User: The target is alpha-D-ribose 1-methylphosphonate 5-triphosphate synthase subunit PhnG, from Rhizobium meliloti.

Target sequence: MMDAAKTSDDAGVAQRREGMRLLARATLGELSLAWDAIDDKPEVAPVRGPETGLVMVRGKIGGGGDPFNLGEATVSRATVRLSTGEVGHGQLLGTDKARARLAAIFDALFQSAAHRASVEALHEQVAARLDAEDRRKAEETAATRVDFFTMVRGED

Starting minibinder: GLEIEVEDDDPGYRTTLTLERLSENKYKLTIYFEDIETGAISTITFIFIVKNNKARILEIENQ

Backbone model:
Amino acid sequence: MMDAAKTSDDAGVAQRREGMRLLARATLGELSLAWDAIDDKPEVAPVRGPETGLVMVRGKIGGGGDPFNLGEATVSRATVRLSTGEVGHGQLLGTDKARARLAAIFDALFQSAAHRASVEALHEQVAARLDAEDRRKAEETAATRVDFFTMVRGED
Amino acid sequence: GLEIEVEDDDPGYRTTLTLERLSENKYKLTIYFEDIETGAISTITFIFIVKNNKARILEIENQ
């Protein structure tokens, strides 16, 4: 567990964390168009990545057995520094290093007073799309009235 | 019960986790990654089932 930051930045940390979650779910198109629209872009220097890696999860059921591989996720991550000094981070599932780099750039831009409004607009755009997708999925599930996940996954 | 171990091949991150039981044999694992230089937190969530002492992943989501 990360040590709690001291009080003066707690609200800012929460805002940044929520923004990072939305950026990780942005499409390449959303990120690319938003980046193209930034005026007076700062220079971007890589600090770490972009690179793709692996997170492995092992489990043990019952007493005393050896661990077994439960699952794994391919993740792409990047850390960048803007010429104005801000450091940004991006993480997302899969191998799309270009999206990870752009997510990191927007995390850094969020910390810049000059660009924060633009990044907040991107956050709102992504949130609106995700809400619309969730509503559509909920409507489709209600219409079918079948729990396919349990039947397919649990019985194989 | 069920015990979970997570390995990240990137040394730039420190991990912690929570495990929540969603239903009789269905679980939600949330893995928190802390960037060791900046303290930024990101997550991956696994939804999986355990049946007959076997586990199967249903979903993986980055948040």

Reply: Every structure and binding outcome here comes from prediction, not from measurement.

User: Is the Arg56Glu mutant a poorer binder than the starting design, our first template?

Reply: No, it is predicted to be equivalent, so the template stays. Neither arginine nor glutamate at this position in the binder's fifth strand makes a lasting contact with the target, which probably explains why reversing the charge matters little.

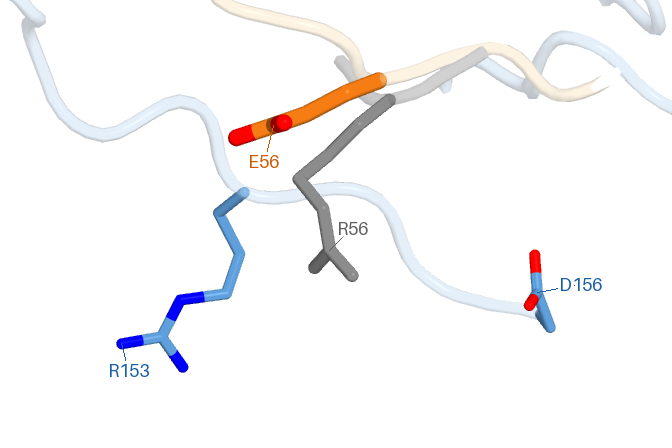
Arg56Glu, with the old side chain in gray, the new one in orange, and target Arg153 and Asp156 in blue. Dashes in these pictures mark polar contacts in a single prediction; the discussion ignores those that don't recur across predictions.

User: Does Thr45Ile/Phe46Met/Gln63Ala bind less well than the template?

Reply: No, it is predicted to bind slightly better and becomes the template. In the binder's fourth strand, Met46 keeps phenylalanine's contact with target Val57 but drops the one with Glu72. Binder position 45 has no stable partner either way, and position 63 still only grazes target Arg21. These contacts do not explain the gain.

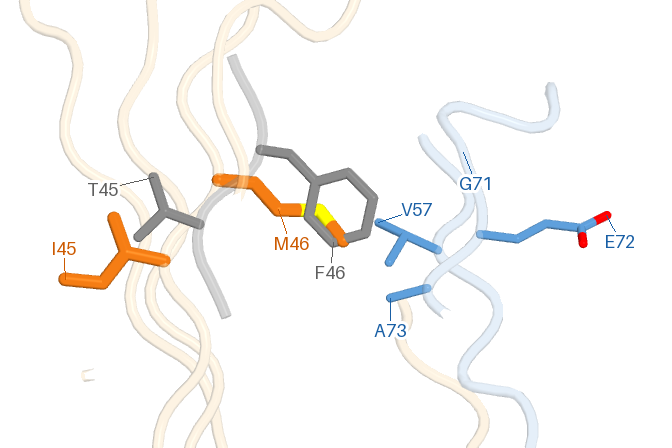
Phe46Met and Thr45Ile, with target Val57, Gly71, Glu72 and Ala73.

User: Would you expect Gly12Asn/Val50Phe to loosen the binder's hold?

Reply: No, the modelled hold tightens, and both mutations are carried forward. Binder Val50, in the fourth strand, hardly reaches target Ile61, whereas phenylalanine lies against both Ile61 and Phe68. In a binder loop, Asn12 rests on target Arg48, which glycine only skims. Covering the hydrophobic pair plausibly helps, though either mutation could be responsible.

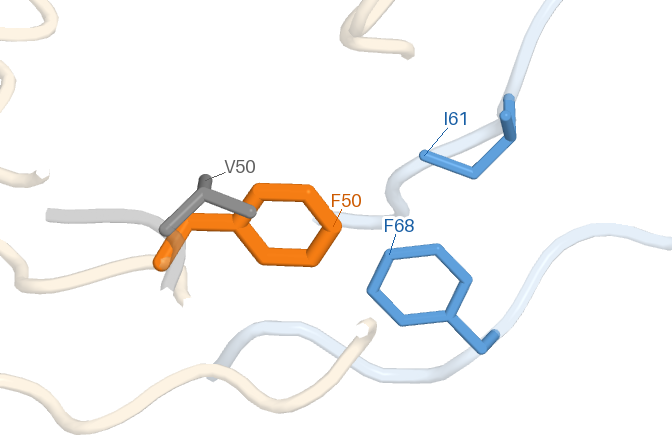
Val50Phe, with target Ile61 and Phe68.

User: Could Met46Phe/Phe50Leu/Ala55Val give a tighter hold?

Reply: No, the predicted hold stays similar, and the template is kept. Binder Leu50 retains target Ile61 but loses Phe68, which binder Val55 now reaches from the fifth strand. Binder Phe46 touches target Leu70 and Gly71 as well as Val57. The hydrophobic coverage seems to be redistributed with little net effect.

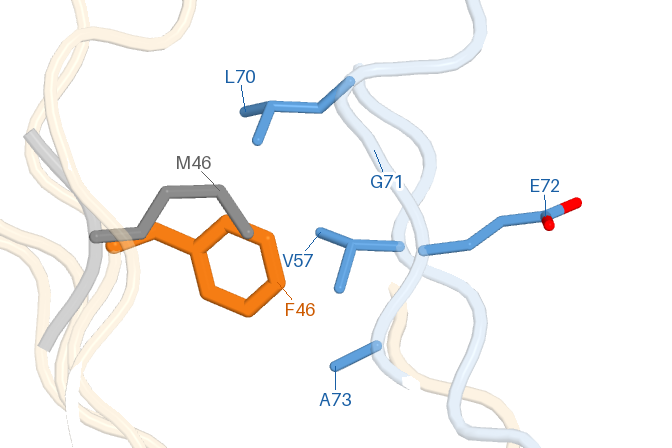
Met46Phe, with target Val57, Leu70 and Gly71.

User: Does Asn12Gly/Phe50Val/Ala63Gln leave binding intact?

Reply: No, it impairs predicted binding and is dropped. All three positions return to their starting residues. Binder Val50 scarcely reaches target Ile61 and Phe68, binder Gly12 gives up the packing against target Arg48, and the binder's last residue remains marginal. This again suggests that side-chain bulk is useful at binder position 50, 12 or both.

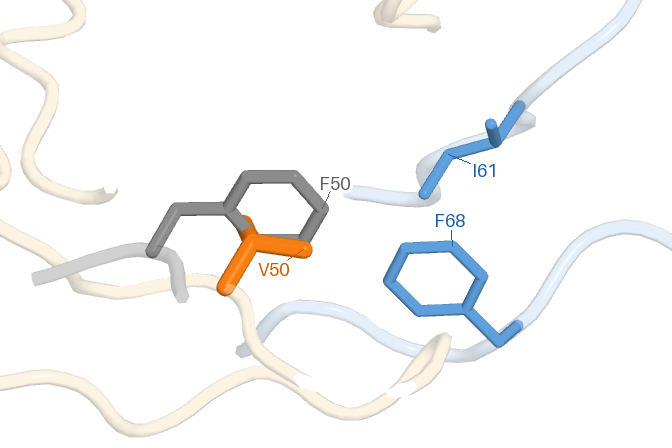
Phe50Val, with target Ile61 and Phe68.

User: Is Phe48Tyr/Ile57Met a poorer binder than the template?

Reply: No, it is computed to be equivalent, and the template stands. Binder Tyr48 keeps the fourth strand's ring against target Leu70 and adds a hydrogen bond to that residue's backbone. Binder Met57, in the fifth strand, only brushes the leucine that isoleucine leans on. The gain and loss may cancel.

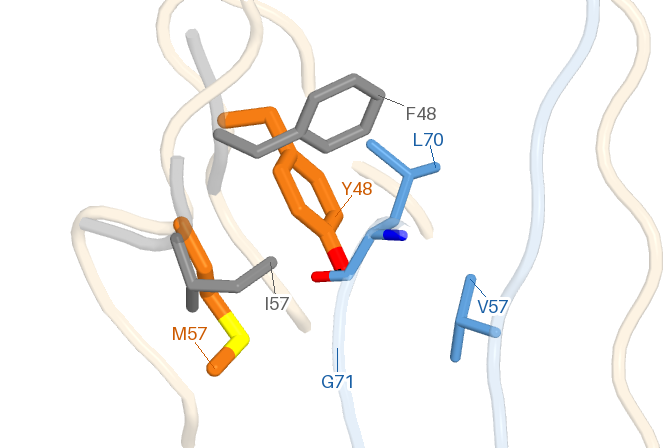
Phe48Tyr and Ile57Met, with target Val57, Leu70 and Gly71.

User: Does Glu61Lys bind less well?

Reply: No, just as well in the prediction, so the template is unchanged. Binder Glu61, in the fifth strand, has only glancing contact with target Arg25 and Leu93, and lysine grazes the leucine alone. The template apparently has no firm salt bridge here to lose.

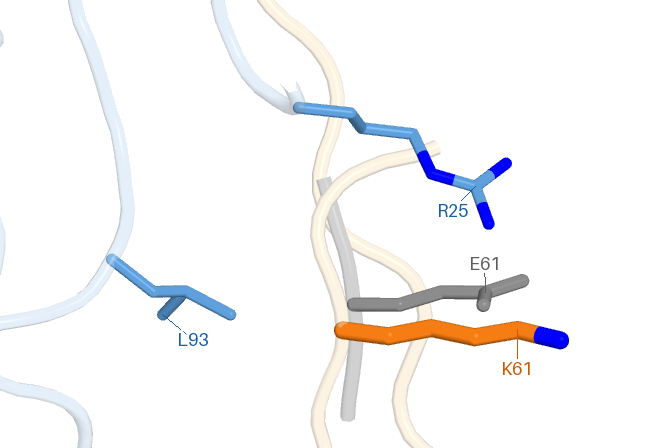
Glu61Lys, with target Arg25 and Leu93.

User: Would you expect Phe33Thr to loosen the hold?

Reply: No, the modelled hold is unchanged, and the template remains. Binder Phe33, in the third strand, sits against target Val55 and Gln91, while the smaller threonine just skims Arg77 and Gln91. Binder Ile31 picks up target Val55, which may compensate for the missing ring.

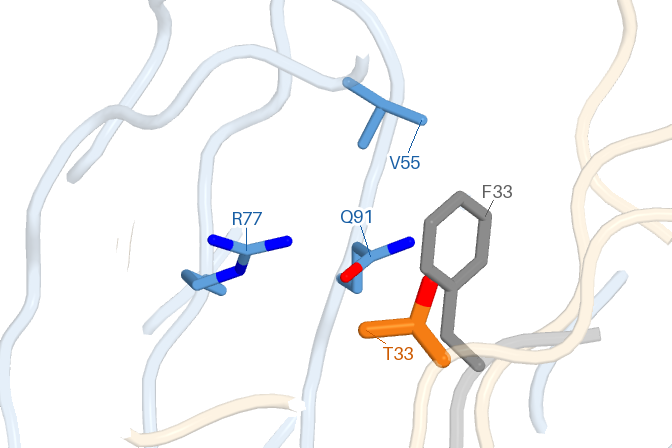
Phe33Thr, with target Val55, Arg77 and Gln91.

User: Could Asp9Leu/Asp35Thr/Thr38Val tighten the hold?

Reply: No, the predicted hold is looser, so the mutant is set aside. In a binder loop, Leu9 keeps the backbone pairing with target Leu54 and touches Met56, but loses aspartate's additional hydrogen bond to the Leu54 backbone. Binder Thr35, in the third strand, trades a salt bridge with target Arg48 for contact with His89. Binder Val38 gains packing against target Val87 and a backbone hydrogen bond to Arg16. The lost polar links may outweigh these additions.

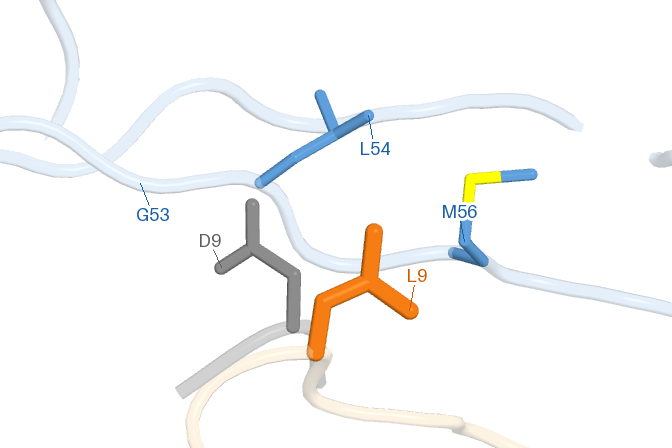
Asp9Leu, with target Gly53, Leu54 and Met56.

User: Does Ile4Gln/Asn12Gln/Asp35Ser leave binding intact?

Reply: No, predicted binding is far worse, and the template stays. Binder Ser35 touches target His89 but gives up the salt bridge to Arg48, while binder Gln12 hydrogen-bonds to that arginine in place of packing against it. In the binder's first strand, Gln4 keeps isoleucine's faint contacts but puts a polar amide near target Val57 and Leu70. Both the lost charge pair and this mismatch could hurt, though neither is tested alone.

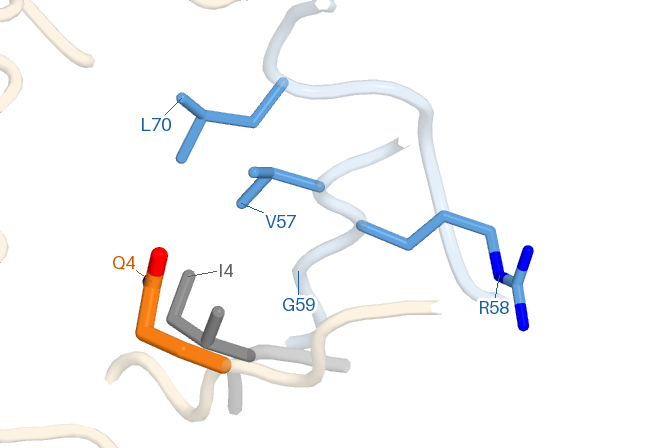
Ile4Gln, with target Val57, Arg58, Gly59 and Leu70.

User: Is Asp10Trp/Asn62Phe a poorer binder?

Reply: Yes, it is predicted to be poorer and is not kept. In a binder loop, Trp10 removes a like-charge approach to target Glu51 and spreads over a patch including Arg48, Arg77 and His89. In the binder's fifth strand, Phe62 still lies against target Ala24, Leu92 and Leu93, but cannot make asparagine's hydrogen bonds to the Ala24 and Leu93 backbone. Losing those bonds may be the cost, or the bulky rings may disturb the fit.

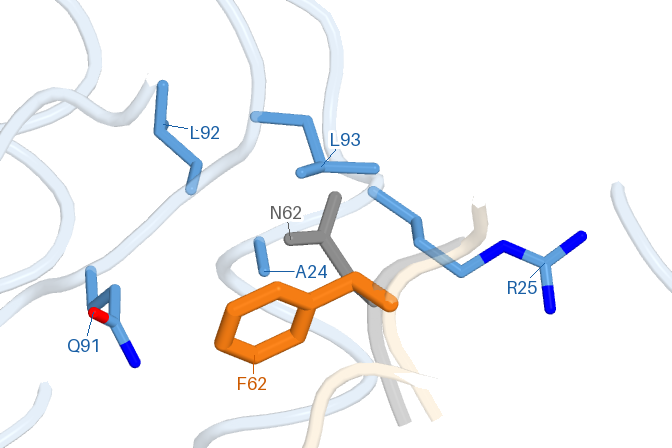
Asn62Phe, with target Ala24, Gln91, Leu92 and Leu93.

User: Does Ile4Val/Tyr32Glu/Phe33Leu bind less well than the template?

Reply: No, it is expected to bind just as well, and the template is retained. Binder Val4 keeps isoleucine's light contacts, and binder Leu33 covers target Val55 and Gln91 as phenylalanine does. Binder Glu32 forms a salt bridge with target Arg17 where tyrosine has no stable partner, yet brings no evident benefit, perhaps because water competes for these charges.

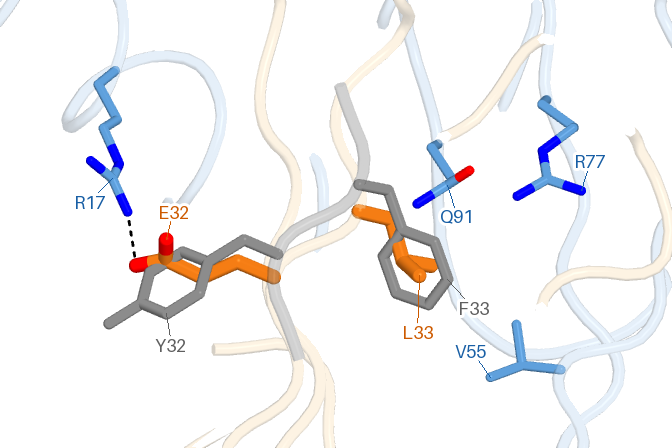
Phe33Leu and Tyr32Glu, with target Arg17, Val55, Arg77 and Gln91.

User: Would you expect Ala40Asn to loosen the hold?

Reply: No, the computed hold is unchanged, as is the template. In the binder's fourth strand, Asn40 rests on target His89 as alanine does and adds a hydrogen bond to Arg16. Other contacts shift, with binder Tyr13 leaving target His89, which may offset the new bond.

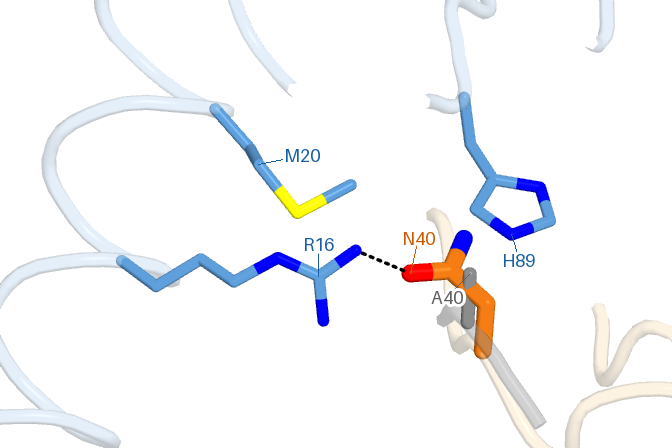
Ala40Asn, with target Arg16, Met20 and His89.

User: Could Asp9Ser give a tighter hold?

Reply: Yes, the predicted hold is tighter, and this mutant becomes the template. Binder Ser9 preserves both the loop's backbone pairing with target Leu54 and the additional hydrogen bond to that backbone, though it no longer rests on Gly53. No new contact explains the gain. Possibly a small, neutral side chain bonds here at a lower cost in shed water than a carboxylate does.

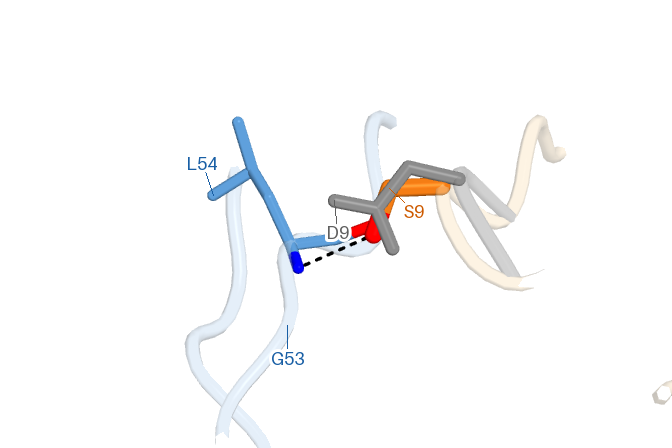
Asp9Ser, with target Gly53 and Leu54.

User: Does Asn25Asp/Phe33Leu leave binding intact?

Reply: Yes, predicted binding is essentially untouched, and the template stays. Binder loop position 25 has no lasting target contact with either residue. Binder Leu33 loses target Gln91 but keeps Val55, further suggesting that the aromatic ring is dispensable.

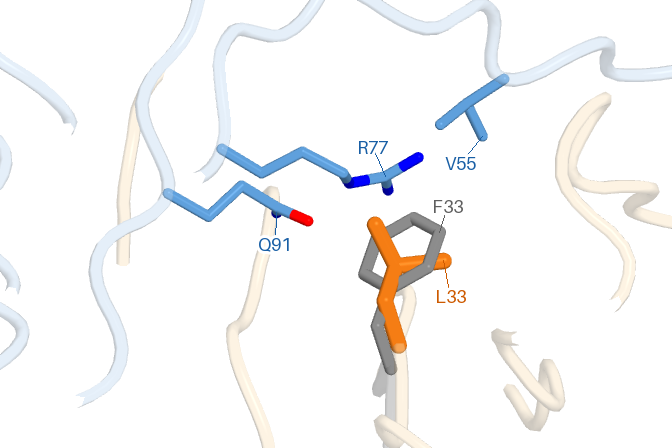
Phe33Leu, with target Val55, Arg77 and Gln91.

User: Which design is best overall?

Reply: The one carrying Asp9Ser/Gly12Asn/Thr45Ile/Phe46Met/Val50Phe/Gln63Ala. It is predicted to bind far better than the start, with a confidently modelled interface.

Final sequence: GLEIEVEDSDPNYRTTLTLERLSENKYKLTIYFEDIETGAISTIIMIFIFKNNKARILEIENA

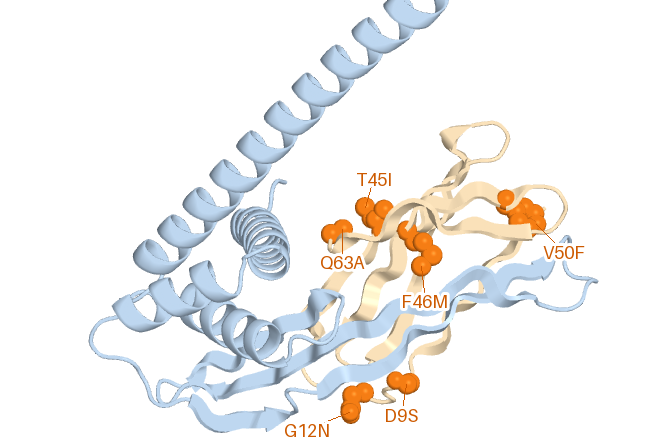
The final complex, with the target in pale blue, the binder in pale orange, and side chains that differ from the start as orange spheres.

User: What does this target want from a binder?

Reply: The predictions favor an extended backbone pairing, with binder residues 1, 3, 5, 7 and 9 bonding to target Gly62, Lys60, Arg58, Met56 and Leu54. At binder position 9 they prefer small, neutral serine, the only gain traced to a single mutation.

They also favor hydrophobic cover: binder Phe50 over target Ile61 and Phe68, binder positions 48, 55 and 57 around target Leu70, position 46 on target Val57, and positions 44 and 60 on target Leu93. The favored polar contacts are binder Asp35, Glu37 and Asn12 around target Arg48, binder Asp8 opposite target Arg77, and binder Asn62 bonding to the target backbone.

Binder positions 33, 56 and 61 tolerate the changes tried, and an extra hydrogen bond or salt bridge does not reliably help. With the caution that these mutations come in combinations, the predictions argue against removing the binder's charge at 35, shrinking 12 and 50 together, making 4 polar, or placing bulky hydrophobic side chains at 9, 10 and 62.